Engineer: This site on a Bacteroides DUF1573 domain-containing protein mixes charged and polar side chains with exposed proline and cysteines, so an antibody Fv must cover nonpolar surface while replacing the hydrogen bonds of the water it displaces.

Target: MKKISFFALFMLLSLGIEAQVKVVSPHPDIKVKFLRCIESGGNAVIEFTVNNLSNQDKEFNLSSCCGYSTSYDDEGNLYEDANIQISDRIGPAISIVFPSNIPVKCKLHIEKISQYATEFSKATLGLLLRGEYKSIEFFNIPIVRD

Starting Fv: VH: EVQLQQSGPELVKPGASVKMSCKASGYTFTSYTMHWVKQKPGQGLEWIGYIVAYFDYTKYNEKFKGKATLTSDKSSSTAYMELSSLTSEDSAVYYCARDSPFDYWGQGTLVTVSA VL: DIVMTQSPATLSVTPGDRVSLSCRASQSIGSFLHWYRQKSHESPRLLIKYASESVSGIPSRFSGSGSGSDFTLSINSVEPEDVGVYYCQNALTSPLTFGSGTKLEIK

Folding the sequences together gives this model.
């Protein structure tokens, strides 16, 4: 039979809590869900969904340019070069209609990440809401490398 | 129907500047990125940069920094490119293209730099 | 900058031939590669997006394959209208560089 010390169990629980991805949505009517972050060709690709929870279809603009995408890895490196992808469109800012209560898959491509980075401590992008950009923020994102 | 209509051909002298236009129709101009591409006669394609009209934000291929200036006018749905300090190396057809992948292209503007 | 290398530079074929055009990236770009065709005196036209995805209005004889650094555009049965220059493009990272092109000619 295995003996598990109180300190070992406490340390395991503490580590598990600290490993969770946190997502900050820009508004109560918008739900953002993190899916995964995969390295591809030296870029990190953060996959997530944006769900318009209102009862009407709405056009939103997602932006990674212009100061809205400032991300940090676990080595303290700063990244400000990123693109948004929705379906087959990719660029620094994309507007589409988000149907009522249908999640839309989105991707944030963060360019030229360190080969030694294992996670983003923080990754961000902007979403235009009522004439101003609000932050979508991800914390503690593990980077999966193939 | 999406259309990108470019300004007509330009014959210019070395050292001068030229400004060409790309008028967009059939879509919301500020919702897409406009790219510019150079093609010297009988040669391949070279990406110059893009403009995001919503923000007036530009990104350039380093090779074209100081040569090309990208601007836009939201009210007329028109993107512009200015080429400065022209030399014979600037003689080319210049295309505007929408977004990435480049699903719609203008017809091109021929620039000829002649002493 | 990512260098895109296309081969062959020129390809002379007979109508009905199956042909393959090669594109190699100097570093991995995943599937972020687009193919264009430019006919004489025309603007480029998108043929294949994201290495292998079809484009509306493009004949089904055009297909793309590959990922990472090595990509292929295939034309199942070449038609006379397919004459032109074919370009691949890095779509992953700025600058969005093009290959030097493959000129397709009919014998």
């Amino acid at each position: 039979m295995k003996k598990i010390s109180f300190f070992a169990l406490f340390m395991l629980l503490s580590l598990g809590i600290e490993a969770q991805v946190k997502v900050v949505s820009p508004h109560p009517d918008i739900k953002v869900k993190f899916l995964r972050c995969i390295e591809s060709g030296g870029n990190a690709v953060i996959e997530f969904t944006v769900n318009n929870l209102s009862n009407q279809d709405k056009e939103f603009n997602l932006s990674s340019c212009c100061g809205y995408s400032t991300s940090y890895d676990d080595e303290g490196n700063l990244y400000e070069d990123a693109n948004i992808q929705i379906s087959d469109r990719i660029g620094p800012a994309i507007s589409i209609v988000f149907p009522s209560n249908i999640p839309v898959k989105c991707k944030l491509h963060i360019e030229k990440i360190s080969q030694y980075a294992t996670e983003f401590s923080k990754a961000t992008l902007g979403l235009l809401l009522r004439g101003e950009y609000k932050s979508i923020e991800f914390f503690n994102i593990p980077i999966v490398r193939d | 129907e999406v259309q990108l209509q470019q300004s007509g051909p330009e014959l210019v002298k070395p050292g001068a500047s030229v400004k060409m236009s790309c008028k967009a129709s059939g879509y919301t101009f500020t919702s897409y990125t406009m790219h510019w591409v150079k093609q010297k006669p009988g040669q391949g394609l070279e990406w110059i940069g893009y403009i995001v009209a919503y923000f007036d934000y530009t990104k350039y291929n380093e090779k074209f920094k100081g040569k090309a200036t990208l601007t836009s006018d939201k009210s007329s749905s028109t993107a512009y490119m200015e080429l400065s300090s022209l030399t014979s190396e600037d003689s080319a057809v210049y295309y505007c293209a929408r977004d990435s992948p480049f699903d719609y292209w203008g017809q091109g503007t021929l620039v000829t730099v002649s002493a | 900058d990512i260098v895109m290398t296309q081969s062959p530079a020129t390809l002379s074929v007979t109508p009905g031939d199956r042909v393959s055009l090669s594109c190699r990236a100097s570093q991995s770009i995943g599937s972020f590669l687009h193919w264009y065709r430019q006919k004489s005196h025309e603007s480029p036209r998108l043929l294949i997006k994201y290495a292998s995805e079809s484009v509306s209005g493009i004949p089904s004889r055009f297909s793309g394959s590959g990922s990472g650094s090595d990509f292929t555009l295939s034309i199942n049965s070449v038609e006379p209208e397919d004459v032109g220059v074919y370009y691949c493009q890095n779509a992953l990272t700025s600058p969005l560089t093009f290959g030097s092109g493959t000129k397709l000619e009919i014998k």

Analyst: Every structure and every effect on binding here is a computational prediction, not a measurement. Binder residues are labelled heavy or light, and all others are the target's. Numbering runs sequentially along each chain.

Engineer: Tell me whether light F32Y affects binding.

Analyst: It seems to: predicted binding improves greatly. This CDR-L1 ring still rests against H109, and its new hydroxyl hydrogen-bonds to Q85, which probably explains the gain. This candidate becomes the current lead.

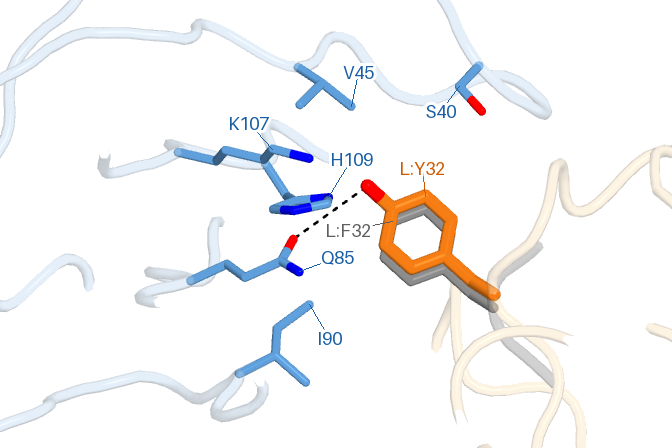
Light F32Y near Q85 and H109, with the old side chain gray, the new one orange and target residues blue. The close-ups each come from a single predicted structure, whose polar contacts are dashed; a bond that most other predictions lack is treated as absent in the text.

Engineer: Are heavy V52L, heavy D99E and light S94T together likely to strengthen binding?

Analyst: Yes, likely by a lot. In CDR-H2, leucine reaches A93 as well as P92. In CDR-H3, glutamate keeps the salt bridge to R89, while light 94 still only grazes E111 and K112. Heavy Y57 gains contact with P92, though losses elsewhere include heavy S100's backbone bond to I90. Better packing around P92 may contribute, but no mutation is isolated. All three carry forward.

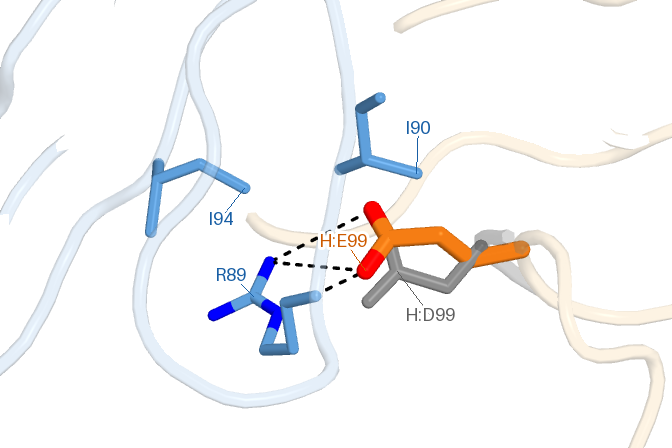
Heavy D99E near R89 and I90.

Engineer: Could you say whether heavy L52V, light L92F and light T94S make a favourable set?

Analyst: No, it is predicted to be unfavourable. In CDR-L3, phenylalanine extends contact from N43 to S40 and G41, and serine hydrogen-bonds to E111. However, valine gives up A93 and heavy Y57 leaves P92, which may outweigh those gains.

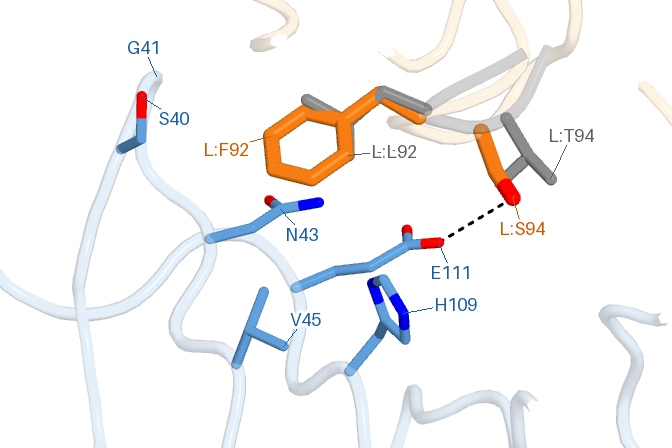
Light L92F and T94S near S40, G41, N43 and E111.

Engineer: Can light L92G out-bind the current lead?

Analyst: No, it is predicted to fall far short. Glycine makes a backbone hydrogen bond to N43 but loses leucine's packing there, and it may also loosen the loop.

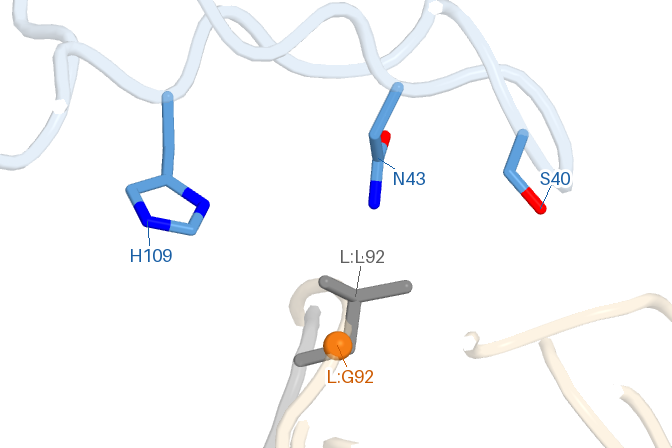
Light L92G near S40, N43 and H109.

Engineer: What's the binding outcome of light Y32L, E53Q and L92Q?

Analyst: A predicted reduction. Leucine loses the Q85 hydrogen bond and scarcely reaches H109. Light 53 has no stable contact either way, and light 92 still lies against N43, so the missing tyrosine is the likeliest cause.

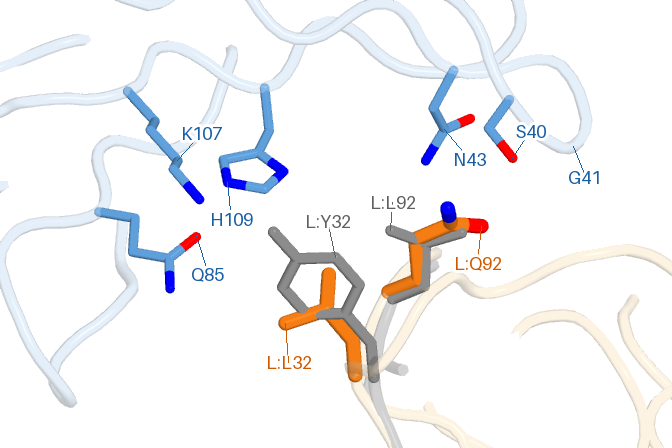
Light L92Q and Y32L near N43, Q85 and H109.

Engineer: Is it true, as my colleague thinks, that heavy P101Y binds more poorly than the current lead?

Analyst: No, predicted binding is comparable. Proline only brushes D88, whereas tyrosine packs against it and adds a hydrogen bond. Stripping water from the carboxylate may cancel the benefit. Proline stays.

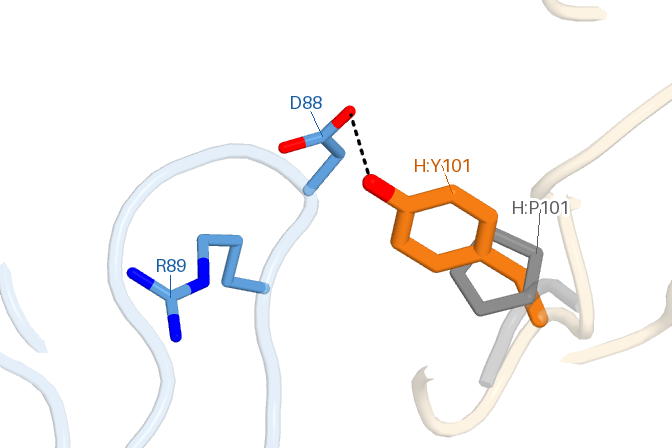
Heavy P101Y near D88 and R89.

Engineer: Tell me whether light Y50S affects binding.

Analyst: It seems to: modelled binding weakens sharply. This CDR-L2 tyrosine lies against D88 and hydrogen-bonds to its backbone. Serine appears too short to do either.

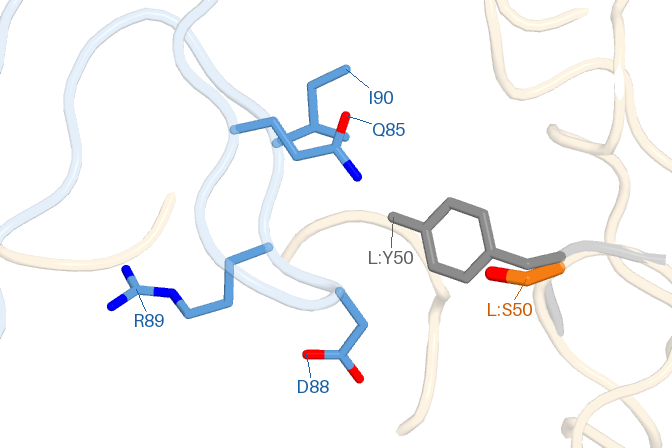
Light Y50S near D88 and R89.

Engineer: Are heavy S100F, light L92S and light T93R likely to strengthen binding?

Analyst: No, they are expected to weaken it. Phenylalanine settles against I90, serine trades packing on N43 for hydrogen bonds, and arginine keeps a bond to N43 while reaching G41 and E111. These richer contacts don't explain the decline.

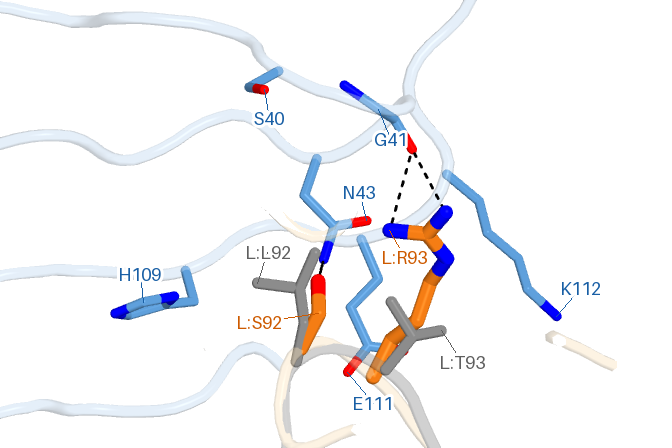
Light T93R and L92S near G41, N43 and E111.

Engineer: Is combining light Y32F, L92S and T94S favourable?

Analyst: No, the prediction is unfavourable. The serines hydrogen-bond to N43 and E111, but phenylalanine cannot bond to Q85, and leucine's packing on N43 disappears. Both losses fit the earlier single mutations.

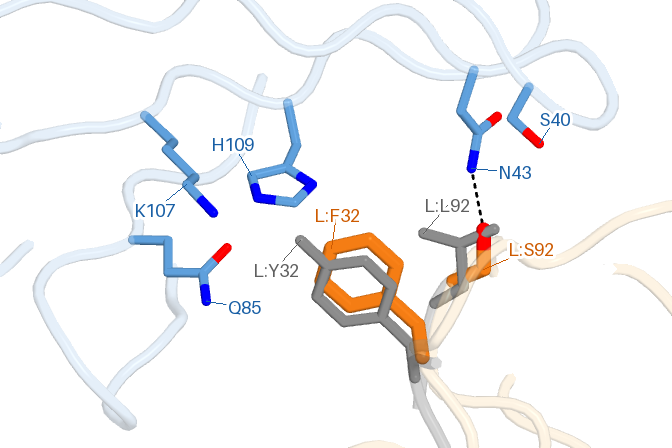
Light Y32F and L92S near N43, Q85 and H109.

Engineer: Can light Y50I out-bind the current lead?

Analyst: No, it falls far short in the prediction. No reliable pose emerges, so its contacts are unknown. Like serine, isoleucine lacks the ring and far-reaching hydroxyl that engage D88, suggesting that nonpolar bulk is no substitute.

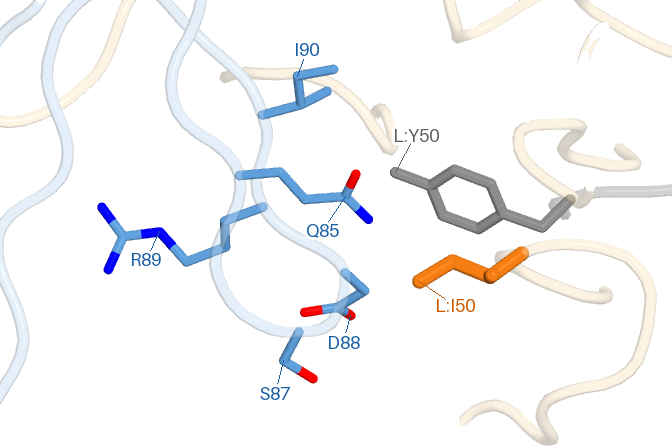
Light Y50I near S87, D88 and R89.

Engineer: What's the binding outcome of light G30S, L92N and L96A?

Analyst: A predicted improvement. Asparagine keeps the packing on N43, hydrogen-bonds to it through both side chain and backbone, and also bonds to the backbone of S40. Light 30 still only skims S40, and light 96 has no lasting contact. Light T93 loses its N43 hydrogen bond but gains packing on E111. Asparagine is the plausible contributor, though it is not isolated. This candidate, with all three mutations, becomes the current lead.

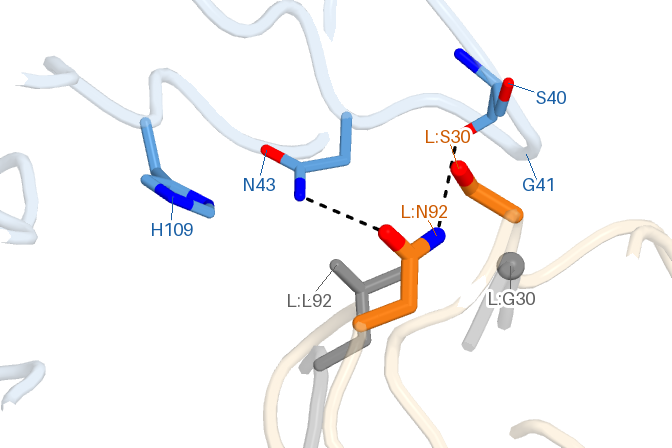
Light L92N and G30S near S40 and N43.

Engineer: Is it true that heavy Y50L, heavy F55W and light K49N together bind more poorly than the current lead?

Analyst: Yes, far more poorly, as modelled. Heavy 50 loses P92, heavy 55 leaves the patch around C65, C66 and Y68, and framework position light 49 loses its salt bridge to D88. The pose shifts and light Y32 lets go of Q85, so no single mutation can be blamed.

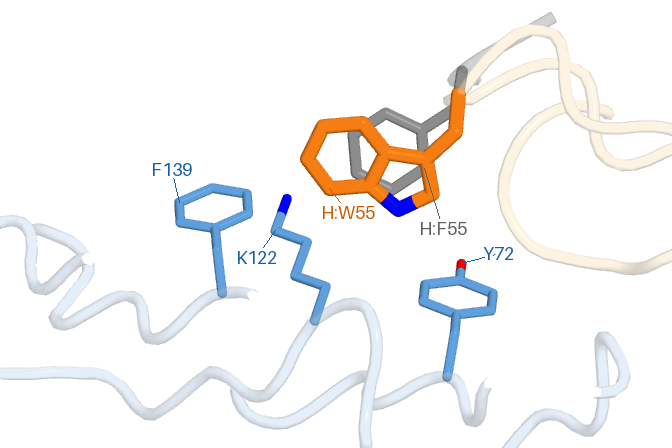
Heavy F55W near Y72, K122 and F139, with the old binder laid onto the new pose.

Engineer: Tell me whether heavy Y50E affects binding.

Analyst: It seems to: predicted binding weakens. Tyrosine packs against P92, which glutamate hardly reaches. An aromatic face probably suits the nonpolar proline ring better than a carboxylate does.

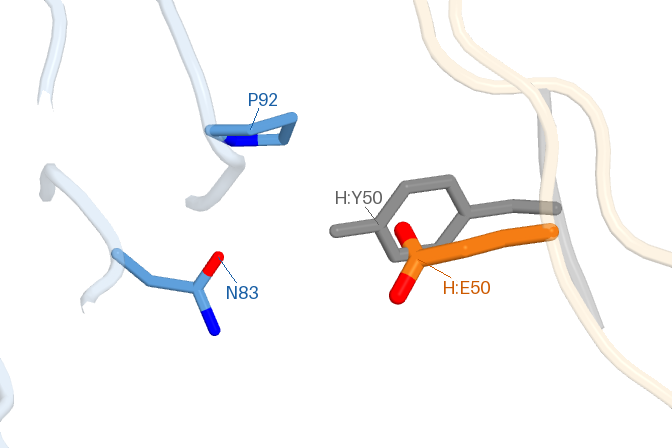
Heavy Y50E near N83 and P92.

Engineer: Is light S30I likely to strengthen binding?

Analyst: No, it is expected to weaken it greatly. Isoleucine presses against S40, and light S28 gains a hydrogen bond there, while light T93 loses E111. Branched bulk in CDR-L1 may disturb the neighbouring loop, but the contacts don't explain so large a drop.

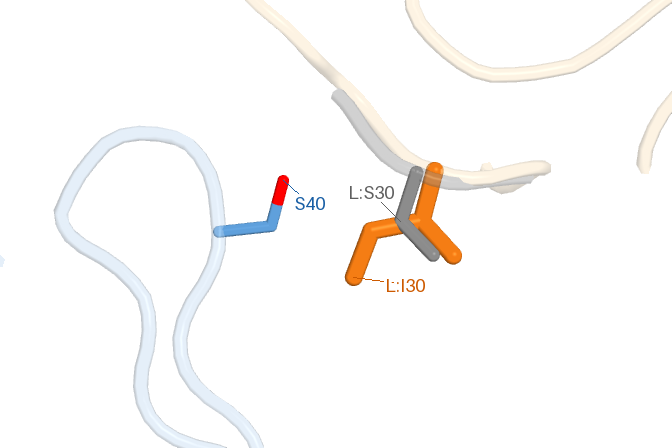
Light S30I near S40.

Engineer: Could you say whether light Y32F, N92F and T94S are favourable together?

Analyst: No, they are predicted to be strongly unfavourable, with no dependable pose. The original residues hydrogen-bond to Q85, to S40 and N43, and to E111, respectively. Neither phenylalanine side chain can supply such bonds, which is a plausible cause.

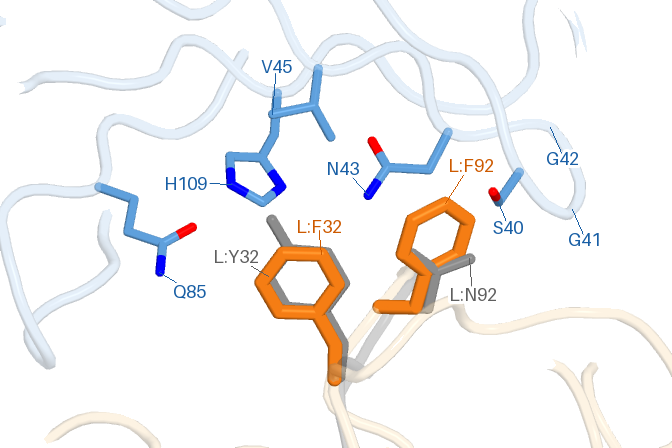
Light N92F and Y32F near S40, N43 and Q85, with the variant laid onto the earlier design's pose.

Engineer: Can a candidate with heavy Y50R, Y57F and S100P out-bind the current lead?

Analyst: No, computed binding falls far short, and the placement is uncertain. Arginine replaces a ring on P92, phenylalanine lacks the hydroxyl that bonds to D81, and proline may constrain CDR-H3 near D88 and I90. Any of these could matter.

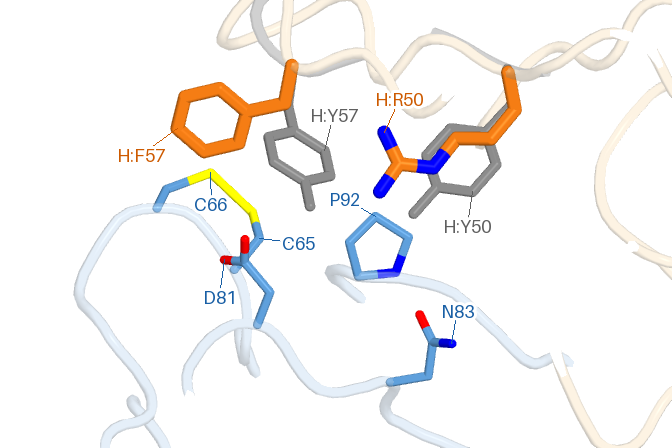
Heavy Y57F and Y50R near C65, D81 and P92, with the variant laid onto the earlier design's pose.

Engineer: What's the binding outcome of heavy Y32S, light S28G and light T93E?

Analyst: A large predicted reduction, without a trustworthy pose. CDR-H1 loses the ring that lies against R89, while light S28 has only marginal contact with S40 and G41 to lose. Light T93 sits against N43 and E111, so glutamate there might be repelled by the target's acid.

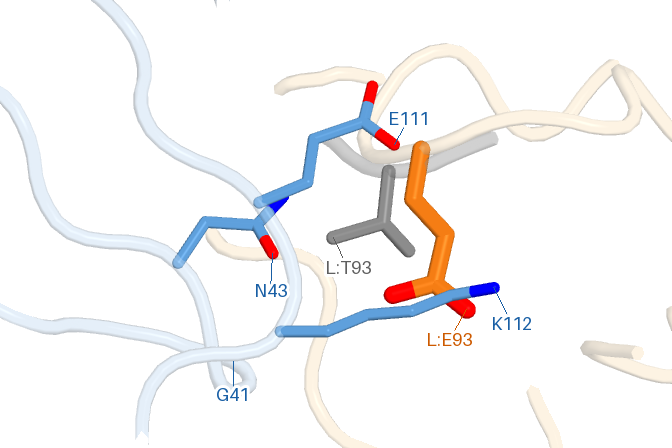
Light T93E near N43, E111 and K112.

Engineer: Which design comes out best overall?

Analyst: The one carrying heavy V52L and D99E with light G30S, F32Y, L92N, S94T and L96A. It is predicted to bind far better than the start, with a confidently modelled interface.

Final Fv: VH: EVQLQQSGPELVKPGASVKMSCKASGYTFTSYTMHWVKQKPGQGLEWIGYILAYFDYTKYNEKFKGKATLTSDKSSSTAYMELSSLTSEDSAVYYCARESPFDYWGQGTLVTVSA VL: DIVMTQSPATLSVTPGDRVSLSCRASQSISSYLHWYRQKSHESPRLLIKYASESVSGIPSRFSGSGSGSDFTLSINSVEPEDVGVYYCQNANTTPATFGSGTKLEIK

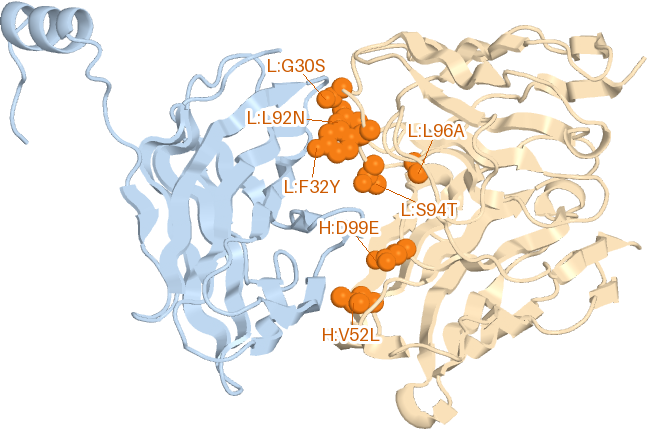
The whole final complex, with the target pale blue, the binder pale orange and side chains that differ from the start as orange spheres.

Engineer: What does this target want from a binder?

Analyst: The predictions favour side chains that both pack and hydrogen-bond: tyrosine at light 32 for Q85 and H109, tyrosine at light 50 for D88, and probably asparagine at light 92 for S40 and N43. They also favour an aromatic ring at heavy 50 against P92.

Other preferences rest on modelled contacts and combined mutations. Heavy L52, F55 and Y57 cover the proline and cysteine patch, heavy Y32 and E99 hold R89, light K49 pairs with D88, and threonines at light 93 and 94 meet E111.

The predictions argue against replacing the contacting tyrosines, putting glycine at light 92 or adding branched bulk at light 30, and possibly against an acid beside E111. Extra contacts alone, as at heavy 101, do not guarantee better predicted binding.